# Reading a minibinder interface on a TLDc domain-containing protein

Our target was a TLDc domain-containing protein from Adineta steineri, possibly a single domain of it: MAINLSHSSVADSIVVGDDESLHTVIPLPIPMIKSSTQKQLFIGNGTSLLSIENQHILNEFFGNKDQQWKLLYKASRDGFSSSDFHHHCDQKDATMTVIQSIGDTHLFGGYTSIPWTTCTGYKYDPTAFLFTLKSSSPIYYTIEPQYIDQAVLHRNDCGPCFGRGDLYISSNCNQNRNSSINFGNTYNTIAESSGKKHFTVREIEVYSILID

Our starting point was this 64-residue minibinder: MSKEATTNFQFRLSLYASRNGISDRKVFKAYDENLDDYEAFKAAVKKLGISPEIVDELKKEAEQ

Predicted starting complex, target first:
């Protein structure tokens, strides 16, 4: 039964009882299945990298299951250069960055409460985290307390960067293998890190927080 | 070194380490342990495969 069929799948006219001497249909057990519409939480134009399940997982990591987000930037739509990223994402609110590499369908990325800029510098953000969505269980990585002042790196010549080498997105990231991931430099990991991995980007989506 | 130059130096260190198969984590551990002693920092990363001359070059580039 698809999750998106909050009540639908056949209303549940469950066949009950075979005894035709009963003129009362056995009522369904008090529905343990409440009809609920799964709400789109990461709002954008067209197809998202994030399944509904992954949207809920990211909100669990963020700490608010009902948080809504608005698409700011999609690299296949808006361009893969560092200037394209900054044009769309700079001076916005808190952002969630979602990345897919070439040759793999799993997703990874990061959250920061600090609006992006082109001004070179590390930024203080005790709320920043990184995540992966590829394994049988998703993982998030919180920033180490001693490195809170180096949560994200702002540079005009790269895309989003987190920590000191934990996540780096090169300019024109779909045309080179210079982007890298190496969680555990600045962000703690529960799982053992496998070391630095270089990749070519297939897609980036950046969402800004929607504040009621 | 200014805050911007320090940031650029750290970025260039990470990029160099990445391109040469050297552990970023070990480089930054050495950096953090030797914040006030540049010669000790150079000696520490020499053991990781980064020559002192490269460190000097990365620092000079970061200060420009």
């Amino acid at each position: 039964m698809a999750i998106n069929l909050s009540h639908s799948s056949v209303a549940d006219s469950i066949v009950v009882g075979d005894d035709e001497s009963l003129h009362t249909v056995i009522p369904l057990p008090i529905p343990m299945i409440k009809s609920s519409t799964q709400k789109q939480l990461f709002i954008g134009n067209g197809t998202s990298l994030l399944s509904i399940e992954n949207q809920h997982i990211l909100n669990e990591f963020f700490g608010n299951k009902d948080q809504q987000w608005k698409l700011l930037y999609k690299a296949s739509r808006d361009g893969f250069s560092s200037s394209d990223f900054h044009h769309h994402c700079d001076q916005k609110d808190a952002t969630m960055t979602v990345i897919q590499s070439i040759g793999d369908t799993h997703l990874f990325g990061g959250y920061t409460s600090i609006p992006w800029t082109t001004c070179t510098g590390y930024k203080y953000d005790p709320t920043a985290f990184l995540f992966t969505l590829k394994s049988s269980s998703p993982i998030y990585y919180t920033i180490e307390p001693q490195y809170i002042d180096q949560a994200v790196l702002h540079r005009n010549d790269c895309g989003p960067c987190f920590g000191r080498g934990d996540l780096y997105i090169s300019s024109n990231c779909n045309q080179n293998r210079n982007s890298s991931i190496n969680f555990g430099n600045t962000y703690n990991t529960i799982a053992e890190s496998s070391g630095k991995k270089h990749f070519t980007v297939r897609e980036i989506e950046v969402y800004s927080i929607l504040i009621d | 070194m200014s805050k911007e130059a320090t940031t650029n130096f750290q970025f260039r260190l990470s990029l160099y380490a990445s391109r040469n198969g050297i552990s970023d984590r070990k480089v930054f551990k050495a950096y953090d342990e030797n914040l006030d002693d540049y010669e000790a920092f150079k000696a520490a990363v020499k053991k990781l495969g980064i020559s002192p001359e490269i460190v000097d070059e990365l620092k000079k580039e970061a200060e420009q």

Every structure here, and every gain, loss or tie in binding, was computed rather than measured.

The site combined strands and loops. The binder's first helix lay against target strand residues Tyr122, Leu153, Tyr168 and His198, and reached loop residues including Gln150, Arg155 and Lys196. Its second helix met mostly polar loops, with salt bridges from binder Asp24 to target Lys196 and from binder Asp32 to target Arg164.

Each variant was made from the best design so far, the incumbent, and ranked against it.

## 1. Ser14 to Phe

The sequence containing Ser14 to Phe was predicted to bind the target far more loosely. In the first helix, the serine had only grazed target Gly165 and Lys196. With phenylalanine, the binder could not be placed reliably, so there were no contacts to explain the loss. The starting design remained the incumbent.

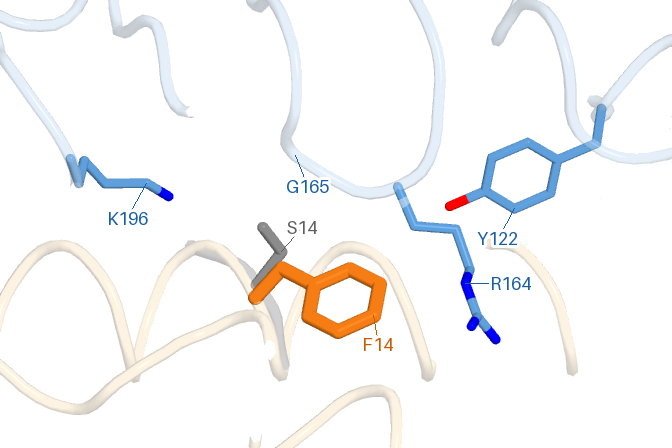
Ser14 to Phe, laid onto the earlier pose near target Tyr122, Arg164, Gly165 and Lys196, with the old side chain gray, the new one orange and target residues blue. Throughout, dashed lines are the polar contacts of just the one model drawn; some don't hold up in repeat predictions, and the text doesn't count them.

## 2. Arg12 to Phe

Predicted affinity for the Arg12 to Phe variant went up. The arginine, in the first helix, had no lasting partner on the target, and the phenylalanine only brushed target Arg155. So light a contact explained little, although removing a positive charge near Arg155 may have eased repulsion. Phe12 was carried forward.

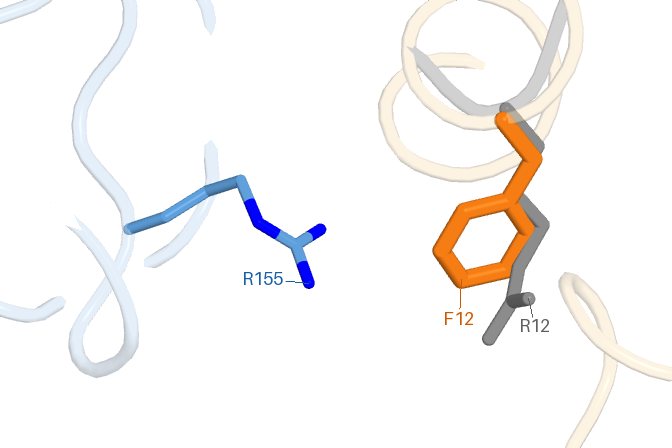
Arg12 to Phe, beside target Arg155.

## 3. Phe12 to Trp

Between the incumbent and the Phe12 to Trp variant, the better predicted binder was the incumbent. Both rings made only glancing contact with target Arg155, so the contacts did not distinguish them. Since both were uncharged, charge could not be the whole story here; perhaps the larger indole was harder to accommodate. Phe12 stayed.

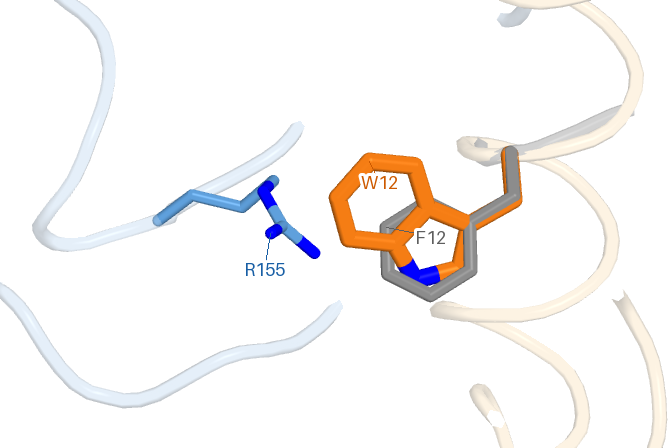
Phe12 to Trp, beside target Arg155.

## 4. Phe11 to His

By the model's reckoning, the Phe11 to His variant was a far weaker binder than the incumbent. From the first helix, Phe11 had nestled against target Leu153, Arg155 and Tyr168, whereas the histidine variant had no dependable placement. A smaller, more polar ring probably suited this largely nonpolar patch poorly, and the substitution was dropped.

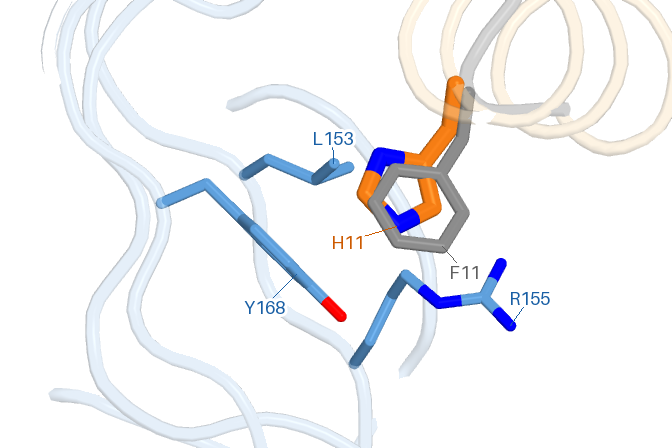
Phe11 to His, with target Leu153, Arg155 and Tyr168.

## 5. Ser18 to Lys

With Ser18 to Lys, modelled binding became much looser. The serine, late in the first helix, had rested against target Lys196 and hydrogen-bonded to target His198. The variant's position on the target was uncertain. A long, positive side chain may have sacrificed that short hydrogen bond while crowding Lys196. Ser18 was retained.

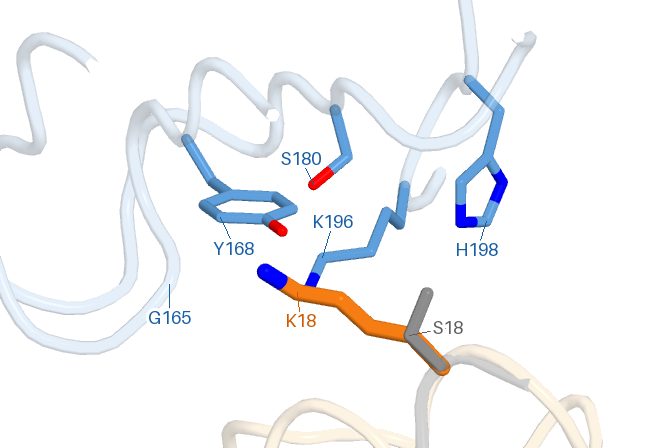
Ser18 to Lys, laid onto the earlier pose, with target Gly165, Tyr168, Ser180, Lys196 and His198.

## 6. Asn8 to Phe

Computed affinity for the Asn8 to Phe variant fell sharply. In the first helix, Asn8 had made a hydrogen bond to target Arg155, which a phenylalanine side chain could not replace. No trustworthy complex emerged, but the loss suggested that this position needed a compact polar partner for the arginine. The incumbent stood.

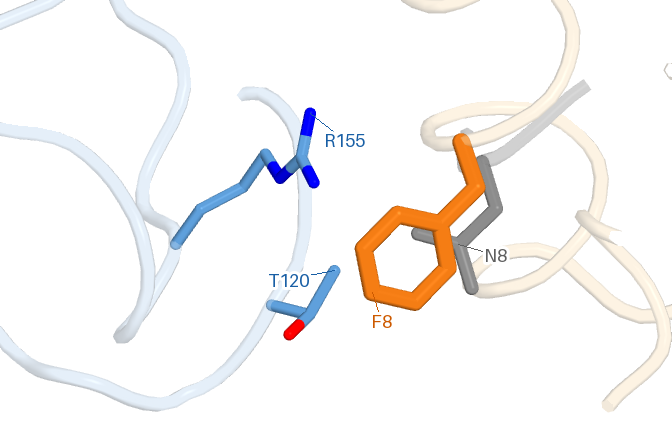
Asn8 to Phe, with target Thr120 and Arg155.

## 7. Ser14 to Phe

Ser14 to Phe came up again, now alongside Phe12, and the better predicted binder of the pair was the variant. Where serine had skimmed target Gly165 and Lys196, the ring settled against Gly165 and Tyr168. Nearby, binder Ser18 switched from packing against target Lys196 to hydrogen-bonding with it.

Glycine leaves room for a ring to approach the backbone, and tyrosine offers an aromatic neighbour, so added burial was a plausible reason. Yet the same substitution had fared very badly alongside Arg12. Its effect depended on position 12, in a way the contacts did not explain. The new incumbent carried both Phe12 and Phe14.

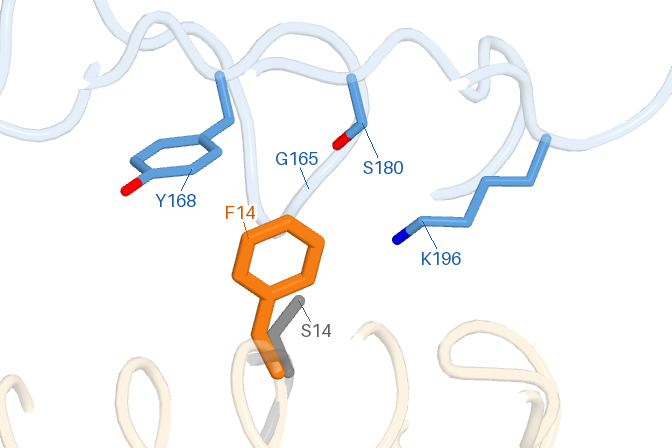
Ser14 to Phe, with target Gly165, Tyr168, Ser180 and Lys196.

## 8. Asp24 to Ser

The model judged the Asp24 to Ser variant a stronger binder than the incumbent. In the second helix, the aspartate had formed a salt bridge with target Lys196 and hydrogen bonds with target Asn182 and Asn185. Serine kept only the bond to Asn185. Elsewhere, binder Gln10 gained a hydrogen bond to target Tyr122, binder Arg25 gained a backbone hydrogen bond to Asn185, and binder Ser18 lost its bond to Lys196.

How could giving up a salt bridge help? Stripping water from a carboxylate is costly, and a small neutral hydroxyl may have fitted these loops more cheaply. The shifts elsewhere may also have contributed. Ser24 joined the incumbent.

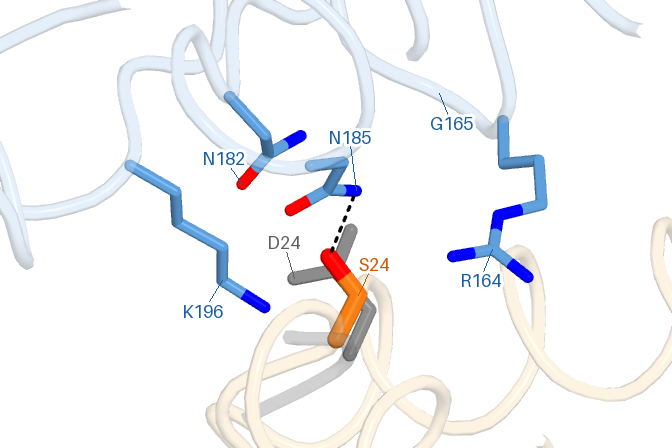
Asp24 to Ser, with target Arg164, Gly165, Asn182, Asn185 and Lys196.

## 9. Ser18 to Arg

The sequence containing Ser18 to Arg was expected to bind more loosely. Serine had held target His198 through hydrogen bonds, including one involving backbone. Arginine lost these, instead lying against target Tyr168, Asn178 and His198 and bonding to the backbone of Asn178. That wider reach apparently did not compensate. Together with the lysine result, this suggested a preference for a short polar side chain, and Ser18 stayed.

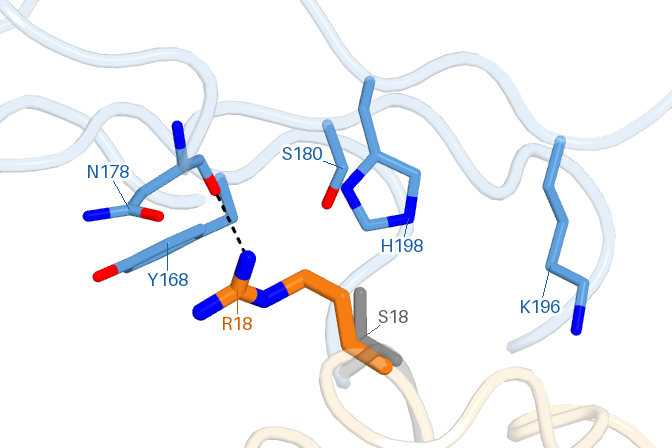
Ser18 to Arg, with target Tyr168, Asn178, Ser180, Lys196 and His198.

## 10. Arg25 to Thr

Predicted affinity for the Arg25 to Thr variant went down. In the second helix, arginine had leaned on target Gly184 and made a backbone hydrogen bond to target Asn185. Threonine kept that bond and added another to Asn185, but no longer covered Gly184. The long side chain's packing may have been worth more than the extra polar contact. Arg25 was kept.

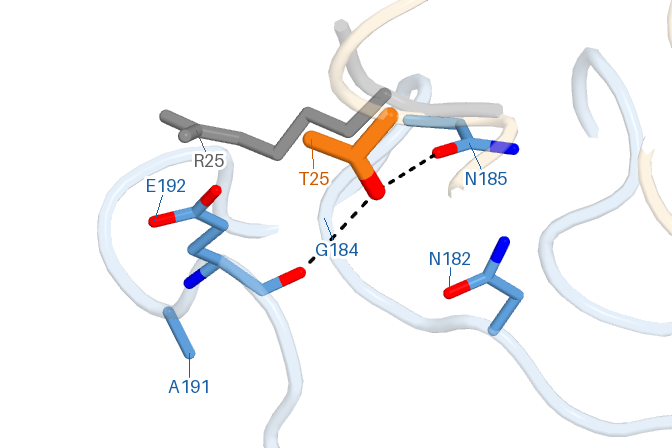
Arg25 to Thr, with target Asn182, Gly184, Asn185, Ala191 and Glu192.

## 11. Gln10 to Thr

Of the incumbent and the Gln10 to Thr variant, the incumbent was by far the better predicted binder. Glutamine had extended from the first helix to lie against target Tyr122 and hydrogen-bond to both Tyr122 and Gln150. Threonine preserved only the bond to Tyr122. It was probably too short to do the rest, and its branched shape may also have suited the helix less well. Gln10 remained.

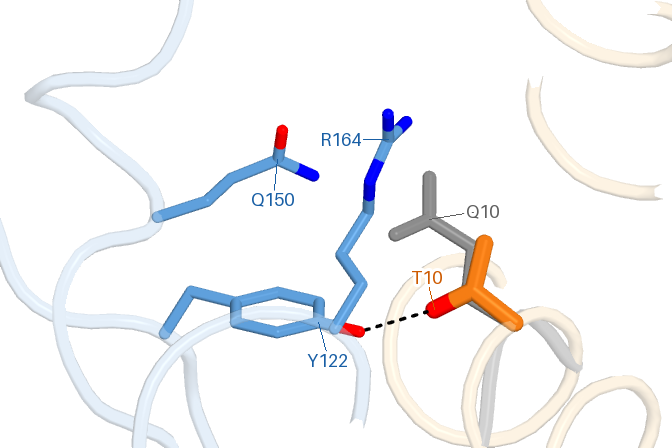
Gln10 to Thr, with target Tyr122, Gln150 and Arg164.

## 12. Leu15 to Ser

By the model's estimate, the Leu15 to Ser variant was a much weaker binder than the incumbent. The leucine, in the first helix, had pressed against target Tyr168, as binder Phe11 and Phe14 did. With serine, no convincing bound arrangement was found. The likely cost was a gap in the hydrophobic cover around that tyrosine, perhaps along with a less stable helix. Leu15 was retained.

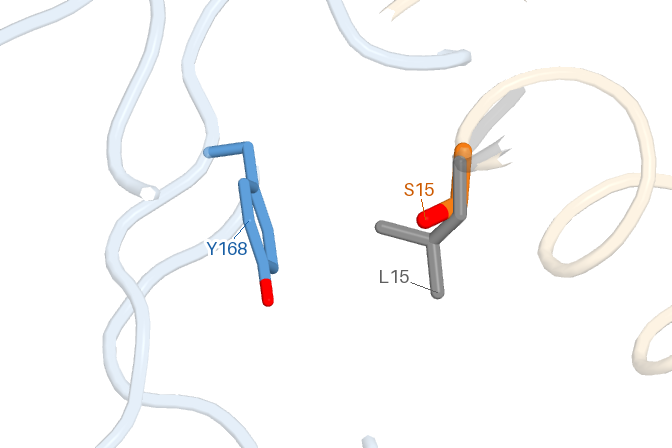
Leu15 to Ser, laid onto the earlier pose, beside target Tyr168.

## 13. Ala17 to Glu

The sequence containing Ala17 to Glu bound more loosely in the prediction. The alanine, in the first helix, had just reached target Lys196. We might have expected glutamate to pair with that lysine, but it found no consistent partner. The hydrogen bond from binder Gln10 to target Tyr122 also disappeared, as did the backbone bond from binder Arg25 to target Asn185, hinting at a shift in how the binder sat. Ala17 stayed.

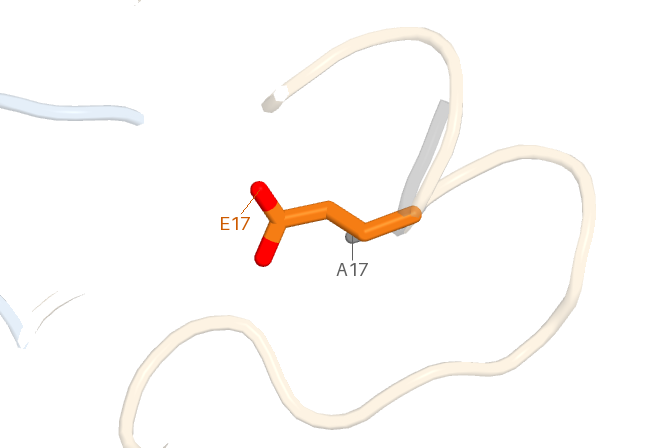
Ala17 to Glu, with no target residue close enough to be drawn.

## 14. Asn20 to Glu

Computed affinity for the Asn20 to Glu variant stayed about the same. At this position, toward the end of the first helix, neither residue engaged the target persistently. The added charge presumably remained in solvent, and the incumbent kept Asn20.

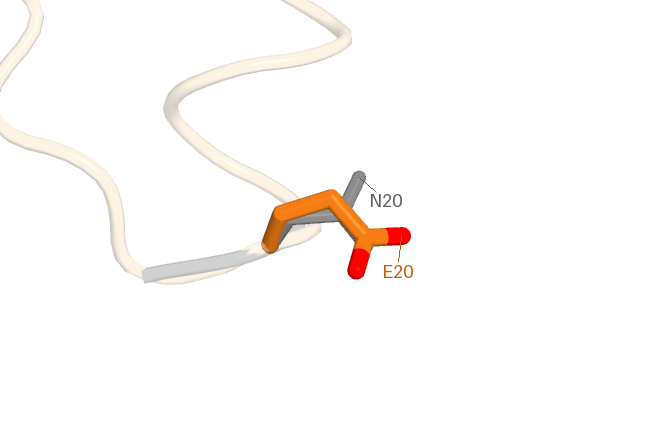
Asn20 to Glu, with no target residue near enough to show.

## 15. Phe11 to Leu

When the Phe11 to Leu variant was set against the incumbent, the better modelled binder was the incumbent. Phenylalanine had contacted target Leu153, Arg155, Cys158 and Tyr168, and leucine kept all but Cys158. The loss was milder than with histidine, although that had been tried on an earlier incumbent. Hydrophobicity seemed to supply part of what this patch needed, and the broad ring the rest. Phe11 remained.

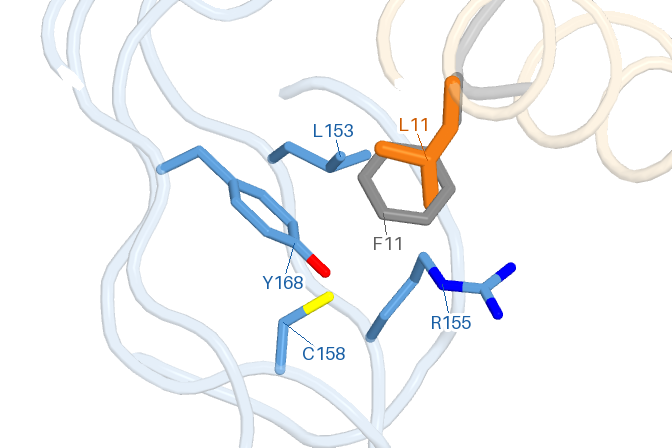
Phe11 to Leu, with target Leu153, Arg155, Cys158 and Tyr168.

## The resulting design and the target's preferences

The best design overall was variant 8, which combined Arg12 to Phe, Ser14 to Phe and Asp24 to Ser. Its predicted binding ranked far above that of the starting design, and its interface was modelled with confidence.

Its sequence was: MSKEATTNFQFFLFLYASRNGISSRKVFKAYDENLDDYEAFKAAVKKLGISPEIVDELKKEAEQ

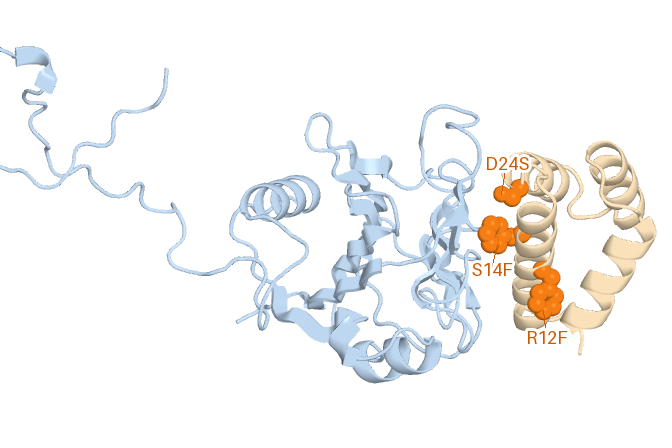
The whole final complex, with the target pale blue, the binder pale orange and the side chains that differ from the start as orange spheres.

So what did this target want? The predictions favored a hydrophobic cluster on the binder's first helix, gathered around target Tyr168. It comprised Leu15, Phe11 reaching toward target Leu153 and Cys158, and Phe14 over target Gly165. Phe14 helped only once Phe12 was present, and at that peripheral position phenylalanine outranked both arginine and tryptophan.

Around the cluster, they favored polar side chains of suitable length: binder Asn8 for target Arg155, binder Gln10 for target Tyr122 and Gln150, and binder Ser18 for target His198. On the second helix, they preferred a small neutral Ser24 beside target Asn185 and a long Arg25 over target Gly184. Binder Glu4, Thr7, Phe28 and Asp32 also made contacts, but were never varied.

The predictions argued against shrinking the hydrophobic residues at binder positions 11 and 15 or making them polar, shortening Gln10 or Arg25, and placing phenylalanine at 8, glutamate at 17 or a long positive side chain at 18. On this surface, they appeared to reward a side chain's fit more than an extra hydrogen bond or salt bridge.